# Minibinder mutations against a HigA family antidote protein

The binder covered a surface formed by the target's N-terminal loop, an early helix rich in glutamate, and a later helix carrying methionine, arginine and tryptophan, together with the loop leading into it. The target was a bacterial addiction module antidote protein of the HigA family.

Target sequence: MQPSHPGVFIREEVLDELGLSIARGAEILGVRRATLSDLVNEKAALSPEMALRIEKAFAISMETLLRMQAWYDTWTMRQHADEITVDRYVPT

Starting design, a 67-residue minibinder: SREANAIAVARYIFVFLKKEGLVTREEFEKELKKGPEGAKKFLLEIIKKNPEVAFAYELIVEELKRY

Predicted structure:
């Protein structure tokens, strides 16, 4: 069961709820339209800088936003767990 | 703020539950009008009734309970 990409949350619960287009959101956040577009279309991860910009503009905690990204990345990587072999370090 | 953060966590969980067909925006917004605690309790009840969601979302559920 895949958690939502943080970009979906930003699109649906921030931009759409405020009646903001991607273009207008990018102006508000001080980023290129393509940068915000890639985030909300799940093509790019939420970066710490973008999370801070969203916190400043929309009063949503940067910590909460980055936790969404970590949850999404953790789930994604666990689907590939059997493809990666690393032994547990055992202290001497 | 703490309240704004709690609302954001609730809305994040709502986005997922809506995608799974377990809650509508109308139902969620009704509970959110009661405040973030109302929305929190409402979402936790839905998660409780759906064990596969509770298992998959344990870490996020713990975050929601914190607020």
């Amino acid at each position: 069961m895949q958690p939502s990409h943080p970009g979906v949350f930003i699109r649906e619960e921030v931009l759409d709820e405020l009646g903001l287009s991607i273009a207008r959101g990018a102006e508000i956040l001080g980023v290129r339209r393509a940068t915000l577009s890639d985030l909300v279309n799940e093509k790019a991860a939420l970066s710490p800088e973008m999370a801070l910009r969203i916190e400043k503009a929309f009063a949503i905690s940067m910590e909460t936003l980055l936790r969404m990204q970590a949850w999404y990345d953790t789930w994604t990587m666990r689907q590939h767990a059997d493809e990666i072999t690393v032994d547990r370090y055992v202290p001497t | 703020s703490r309240e704004a953060n709690a609302i954001a966590v609730a809305r994040y969980i709502f986005v997922f539950l809506k995608k799974e067909g377990l809650v509508t925006r109308e139902e969620f917004e009704k509970e959110l009008k009661k405040g973030p605690e109302g929305a929190k309790k409402f979402l936790l009840e839905i998660i409780k009734k759906n064990p596969e969601v509770a298992f998959a979302y344990e870490l996020i559920v713990e975050e929601l309970k914190r607020y």

All structures and changes in binding were predicted computationally, and none was confirmed by measurement. Each mutant was built from the incumbent, the best binder so far, and compared with it.

## Isoleucine 60 to alanine

Next to the starting design, the isoleucine 60 to alanine mutant was predicted to bind better. The start could not be placed reliably on the target, whereas Ala60, in binder helix 4, rested against target Trp71. The smaller side chain may have let the helix settle beside the bulky indole ring. This mutant became the incumbent.

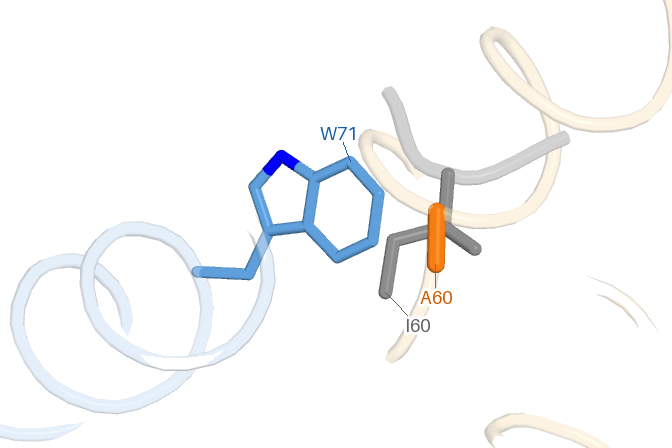
Isoleucine 60 to alanine with target Trp71, showing the old side chain in gray, the new one in orange and the target residue in blue. Here and below, any dashes link polar atoms that lie close in one sampled model; only those that persist from model to model count as bonds in the text.

## Valine 15 to lysine

Predicted affinity after mutating valine 15 to lysine stood below that of the incumbent. Val15, in binder helix 1, had lain against target Glu13, and the mutant had no dependable bound arrangement. Lysine might seem a natural partner for glutamate, but compact shape apparently mattered more here. Valine stayed.

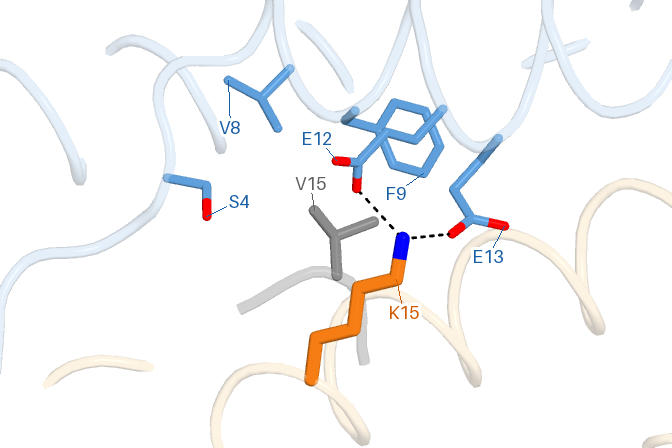
Valine 15 to lysine, with target Val8, Phe9, Glu12 and Glu13.

## Glutamate 52 to valine

Calculations indicated that glutamate 52 to valine was roughly neutral toward complex formation. Glu52, in binder helix 4, had only grazed target Met1, while valine made fuller contact. This nonpolar pairing brought no evident benefit, perhaps because a chain terminus tends to be mobile, and it was not kept.

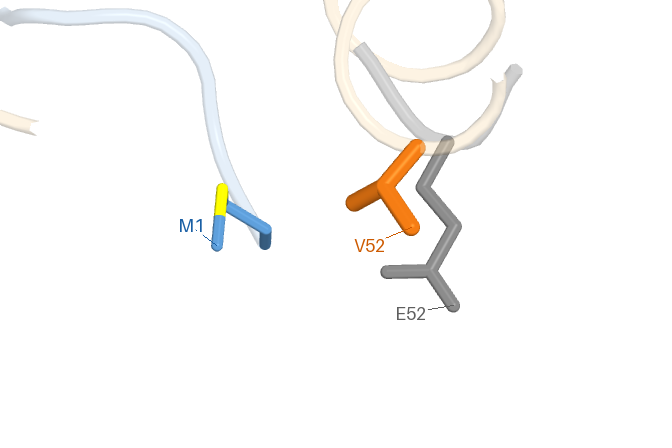
Glutamate 52 to valine, beside target Met1.

## Tyrosine 12 to valine

Compared with the incumbent, the tyrosine 12 to valine mutant was predicted to bind worse. From binder helix 1, Tyr12 had nestled among target Ser4, Phe9, Met68 and Trp71 and hydrogen-bonded to the Ser4 backbone. With valine, placement became uncertain, probably because a short aliphatic group could neither fill that space nor supply the bond. Tyrosine was retained.

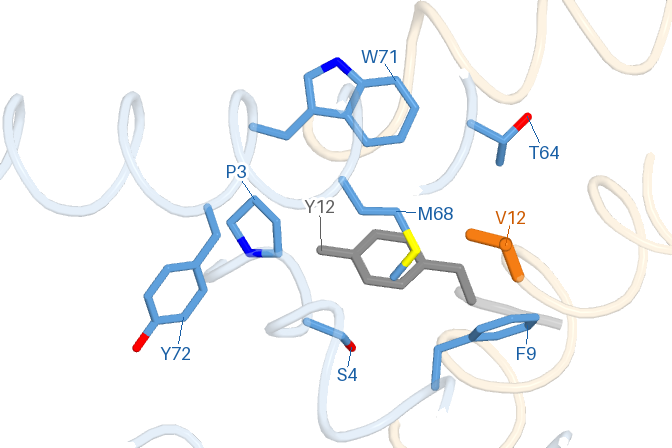
Tyrosine 12 to valine, with target Ser4, Phe9, Met68 and Trp71.

## Valine 9 to glutamine

Computed affinity after valine 9 to glutamine fell far below the incumbent's. Val9, in binder helix 1, had only brushed target Thr64, yet the mutant yielded no trustworthy complex. So light a contact did not explain so large a loss, though a longer, polar side chain may have lacked room. The mutation was dropped.

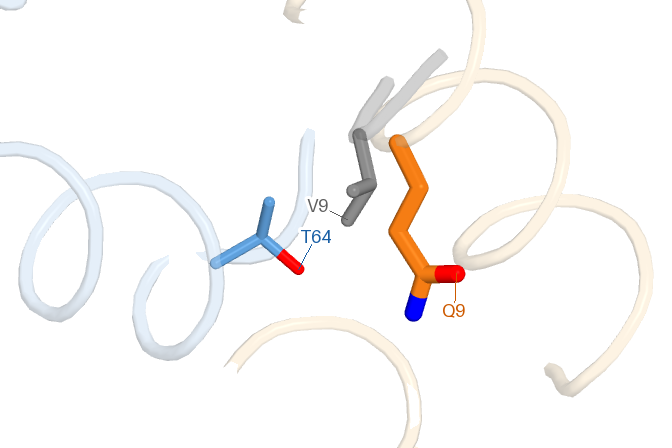
Valine 9 to glutamine, beside target Thr64.

## Arginine 25 to aspartate

In the calculations, arginine 25 to aspartate disfavored complex formation. Arg25 had reached from binder helix 2 to form salt bridges with target Glu13 and Glu17. Aspartate reversed the charge facing this acidic patch, presumably turning attraction into repulsion, and the binder no longer had a well-defined position. Arginine stayed.

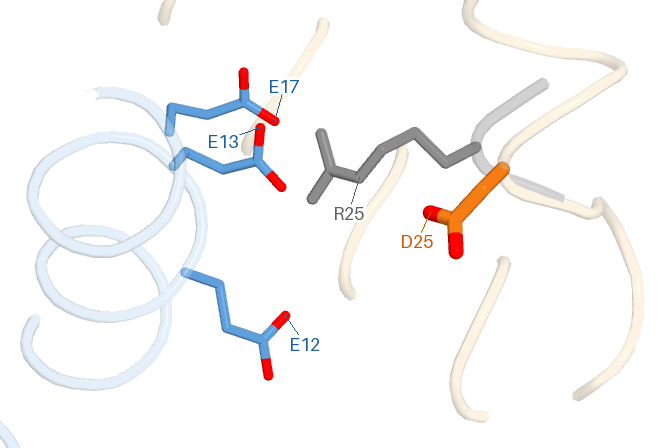
Arginine 25 to aspartate, with target Glu12, Glu13 and Glu17.

## Asparagine 5 to aspartate

The asparagine 5 to aspartate mutant was predicted to bind better than the incumbent. Near the start of binder helix 1, Asn5 had hydrogen-bonded to target Thr64, whereas Asp5 bonded to Ser61 in the adjoining target loop. A carboxylate is a strong acceptor for a hydroxyl group, which may explain the gain. The mutation was carried forward.

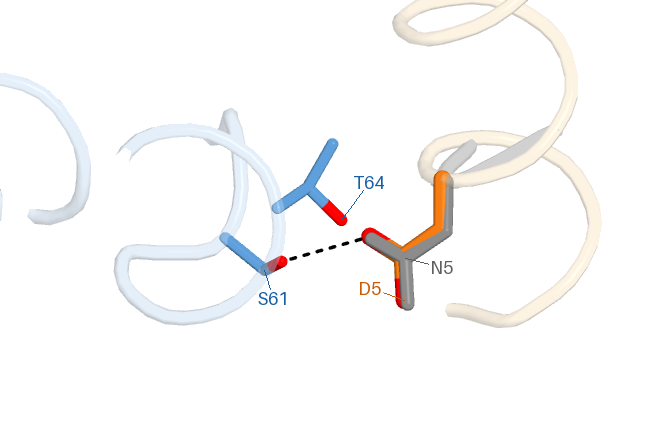
Asparagine 5 to aspartate, with target Ser61 and Thr64.

## Tyrosine 12 to phenylalanine

Modelled affinity after tyrosine 12 to phenylalanine stood below that of the incumbent. The ring still sat among target Ser4, Phe9, Met68 and Trp71, and binder Val15 gained contact with target Val8, but the hydrogen bond to the Ser4 backbone was gone. Since only the hydroxyl had been removed, that bond probably mattered in its own right. The mutant was set aside.

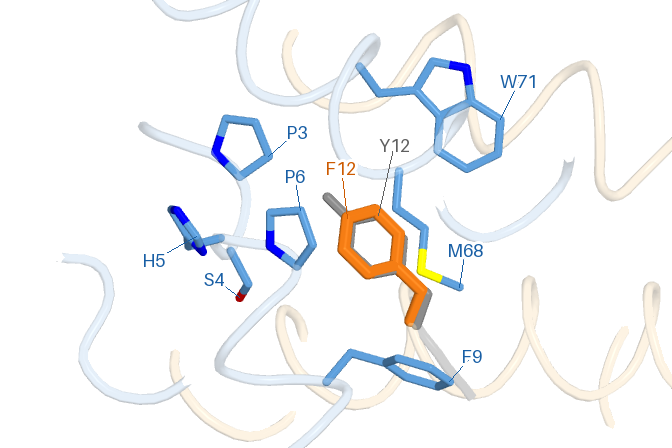
Tyrosine 12 to phenylalanine, with target Ser4, Phe9, Met68 and Trp71.

## Valine 15 to lysine

Repeated on the newer incumbent, valine 15 to lysine was calculated to disfavor complex formation strongly. Binder Val15 had by now been touching both Glu12 and Glu13 of the target, and lysine again left the complex unresolved. Nearby acids were evidently not enough to make this a good place for a long, charged side chain. Valine remained.

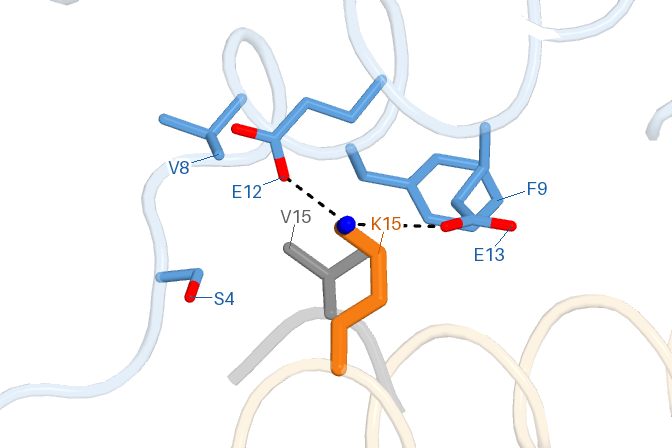
Valine 15 to lysine, with target Val8, Phe9, Glu12 and Glu13.

## Phenylalanine 14 to tyrosine and alanine 60 to tyrosine

Next to the incumbent, the mutant combining phenylalanine 14 to tyrosine with alanine 60 to tyrosine was predicted to bind worse. Both positions kept their target partners: Glu13 for position 14 in helix 1, and Trp71 for position 60. Elsewhere, binder Val9 left Trp71, and binder Lys18 and Lys19 lost salt bridges to target Glu13 and Glu12, respectively. Binder Glu20 met target Met1, while binder Arg66 approached the similarly charged target Arg67.

Renewed bulk at position 60 may have shifted the binder, but the effects of the two mutations could not be separated. Neither was kept.

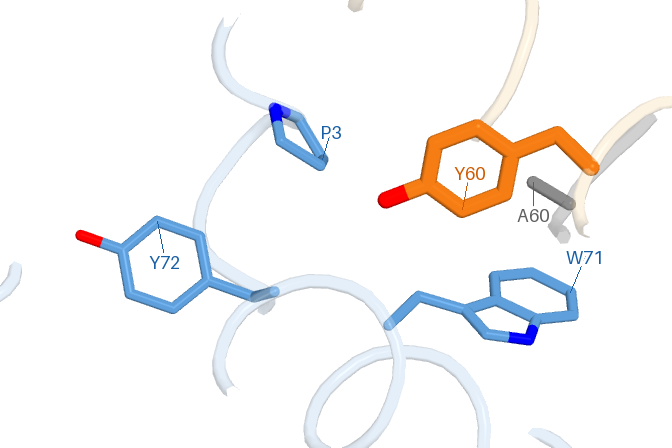
Alanine 60 to tyrosine, with target Pro3, Trp71 and Tyr72.

## Arginine 25 to glycine

Expected affinity after arginine 25 to glycine was lower than the incumbent's. The salt bridges to target Glu13 and Glu17 disappeared, and glycine made no lasting contact in their place. Glycine can also destabilize a helix, but losing the positive charge was the simplest explanation for both this result and the aspartate one. Arginine was retained.

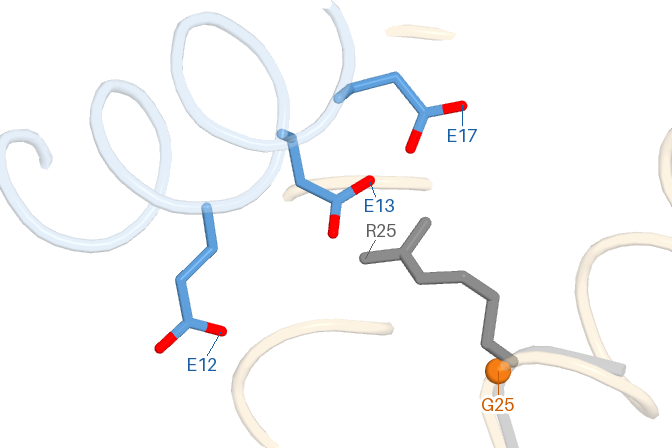
Arginine 25 to glycine, with target Glu12, Glu13 and Glu17.

## Tyrosine 12 to isoleucine

Calculations indicated that tyrosine 12 to isoleucine heavily disfavored complex formation. Where tyrosine had linked target Ser4 with Phe9, Met68 and Trp71, isoleucine gave no reliable binding mode. Hydrophobicity alone seemed a poor substitute for a flat ring with a polar tip, and the mutation was discarded.

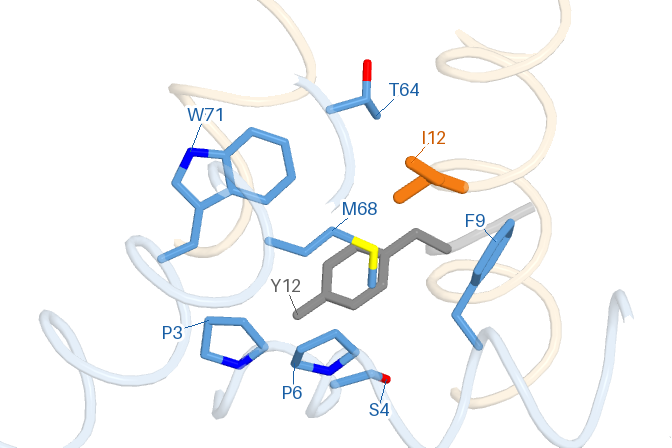
Tyrosine 12 to isoleucine, with target Ser4, Phe9, Met68 and Trp71.

## Tyrosine 12 to histidine

Against the incumbent, the tyrosine 12 to histidine mutant was predicted to bind far worse. Its position on the target could not be established. Histidine is aromatic and can form hydrogen bonds, but it was probably too short to reach the backbone of target Ser4 and too polar for target Phe9, Met68 and Trp71. Tyrosine again stayed.

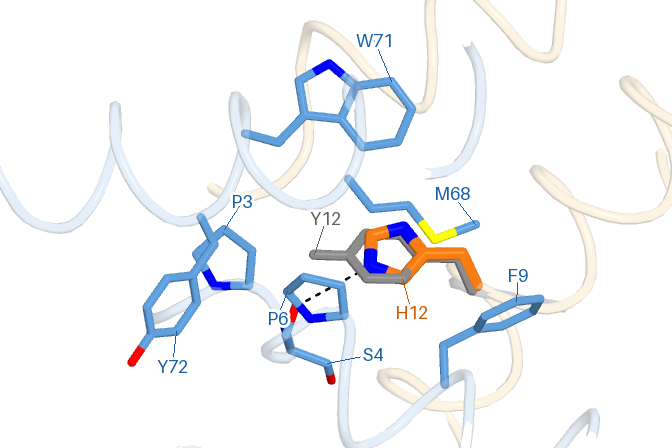
Tyrosine 12 to histidine, with target Ser4, Phe9, Met68 and Trp71.

## Phenylalanine 55 to lysine

Predicted affinity after phenylalanine 55 to lysine rose above that of the incumbent. Phe55, in binder helix 4, had just skimmed target Trp75. Lysine had no persistent partner, although binder Lys19 gained contact with target Val8. These contacts did not clearly account for the gain; a charged residue may simply have suited the edge of the interface. This mutant became the incumbent.

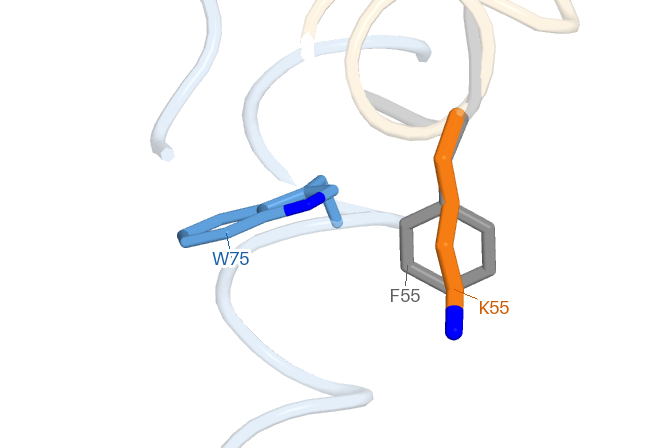
Phenylalanine 55 to lysine, beside target Trp75.

## Tyrosine 57 to leucine

By calculation, tyrosine 57 to leucine strongly favored complex formation. Tyr57, in binder helix 4, had leaned on target Pro3 and hydrogen-bonded to the backbone and side chain of target Ser4, while leucine held no consistent contact in this model. Binder Phe16 and Glu20 gained contacts with target Pro3 and Met1, respectively. Binder Asp5 lost its bond to target Ser61, binder Lys18 lost its bridge to target Glu13, and binder Glu29 moved away from the like charge of target Glu17.

These mixed changes did not explain the size of the gain. Possibly the tyrosine had crowded the target's N-terminal loop, costing more than its hydrogen bonds returned. Leucine was carried forward.

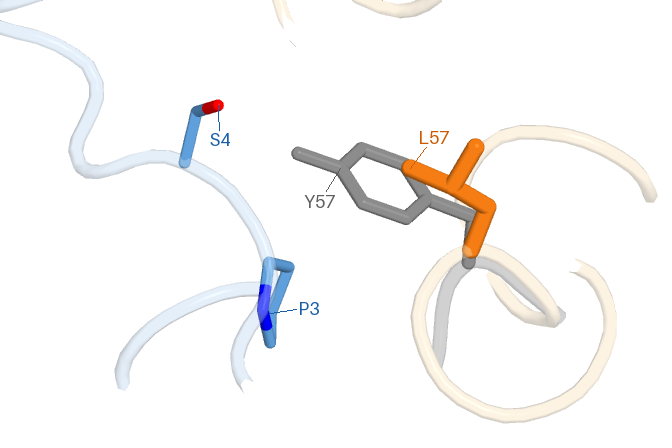
Tyrosine 57 to leucine, with target Pro3 and Ser4.

## Phenylalanine 16 to glycine and glutamate 63 to aspartate

The mutant pairing phenylalanine 16 to glycine with glutamate 63 to aspartate was predicted to bind better than the incumbent. In binder helix 1, Phe16 had covered target Met1 and Pro3, whereas glycine made only glancing contact with Met1 and Ser4. In helix 4, Asp63 preserved the salt bridge to target Arg67 and the contact with Trp71, and also lay snugly against Arg67.

Binder Asp5 regained its bond to target Ser61, and binder Ala56 met target Gln2. Against this, binder Glu29 again neared target Glu17, binder Lys19 lost its bridge to target Glu12, and binder Glu52 left target Met1. Shorter side chains may have allowed a closer fit, but neither mutation could be credited alone. Both were kept.

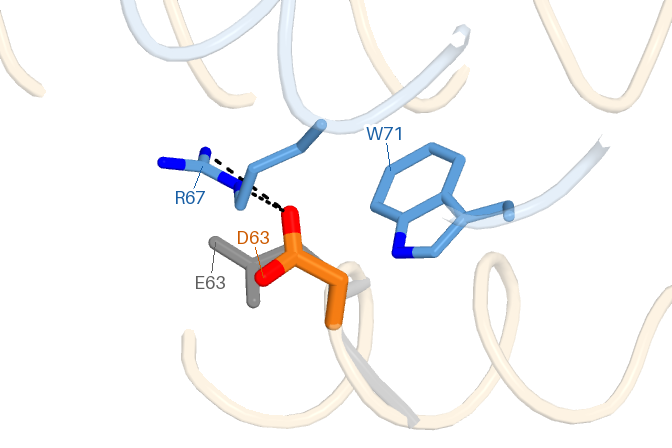
Glutamate 63 to aspartate, with target Arg67 and Trp71.

## Lysine 18 to leucine

Computed affinity after lysine 18 to leucine stood below the incumbent's. Lys18, in binder helix 1, had formed a salt bridge with target Glu12, and leucine found no stable partner. Binder Lys19 took over that bridge and binder Arg11 reached target Phe9, but binder Arg25 fitted less closely against target Glu17. Less positive charge beside the acidic helix plausibly outweighed the compensation, and lysine stayed.

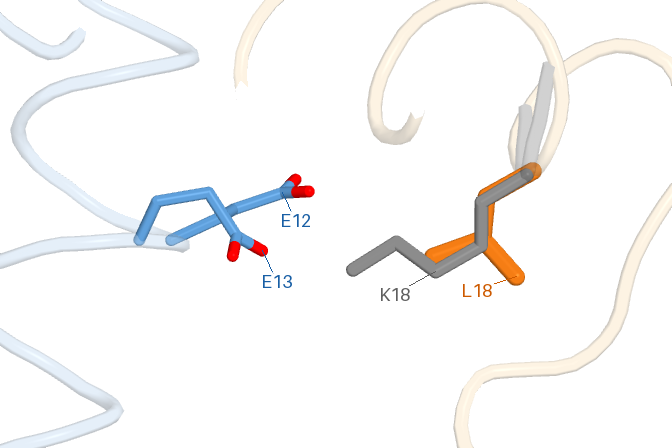
Lysine 18 to leucine, with target Glu12 and Glu13.

## Glutamate 20 to tyrosine

Calculations indicated that glutamate 20 to tyrosine was about neutral toward complex formation. From binder helix 1, tyrosine maintained the contact with target Met1 and added a hydrogen bond to the backbone of target Gln2, while binder Asp5 lost its bond to target Ser61. Gain and loss may have cancelled. The incumbent was unchanged.

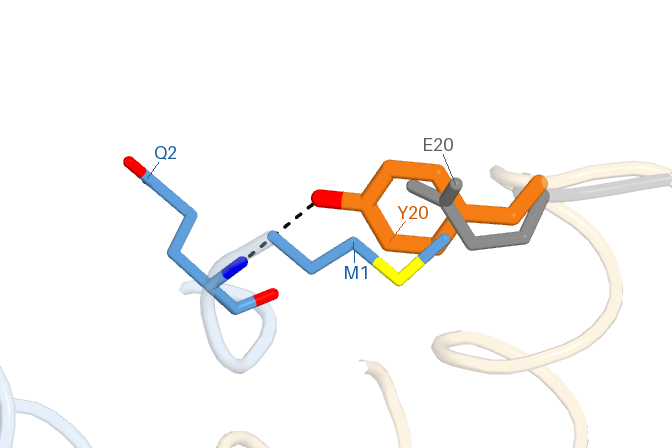
Glutamate 20 to tyrosine, with target Met1 and Gln2.

## The resulting design and the target's preferences

The best design carried asparagine 5 to aspartate, phenylalanine 16 to glycine, phenylalanine 55 to lysine, tyrosine 57 to leucine, isoleucine 60 to alanine and glutamate 63 to aspartate. It was predicted to bind far better than the start, with a confidently modelled interface.

Final sequence: SREADAIAVARYIFVGLKKEGLVTREEFEKELKKGPEGAKKFLLEIIKKNPEVAKALELAVEDLKRY

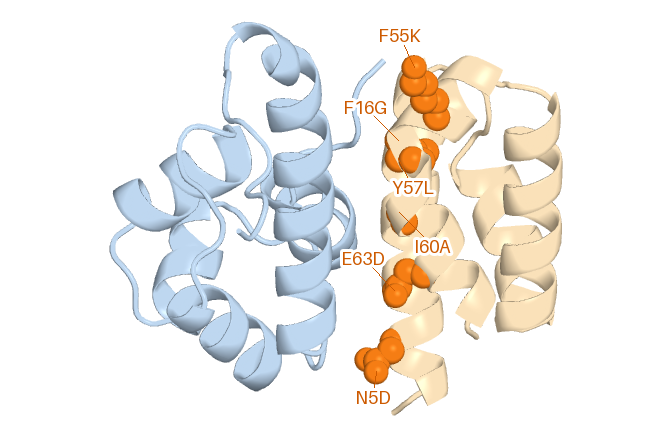
The final complex, with the target in pale blue, the binder in pale orange and side chains that differ from the start as orange spheres.

Most consistently, the predictions favored tyrosine at binder position 12, with its ring among target Phe9, Met68 and Trp71 and a hydrogen bond to the Ser4 backbone. Every replacement tried there fared worse. They also favored positive charge opposite the target's acidic helix, where binder Lys18 paired with Glu12 and binder Arg25 with Glu13 and Glu17. Binder Arg11 bridged to Glu13 too, but was never varied. Compact valines were preferred to glutamine at binder position 9 and lysine at 15.

Around target Trp71, the favored binder had a small alanine at position 60, flanked by Leu59 and by an acidic residue at 63 that paired with target Arg67. Aspartate at binder position 5 offered an acceptor to target Ser61. The target's N-terminal loop appeared to suit modest nonpolar side chains: in the final model, binder Val53, Ala56 and Leu57 all contacted target Met1, and Leu57 also reached Pro3.

The predictions argued against removing the positive charges at binder positions 18 and 25, against the original aromatic residues at 55 and 57, and probably against bulk at 60. Extra contact with the tip of the target's N-terminus, from binder position 20 or 52, brought no predicted advantage.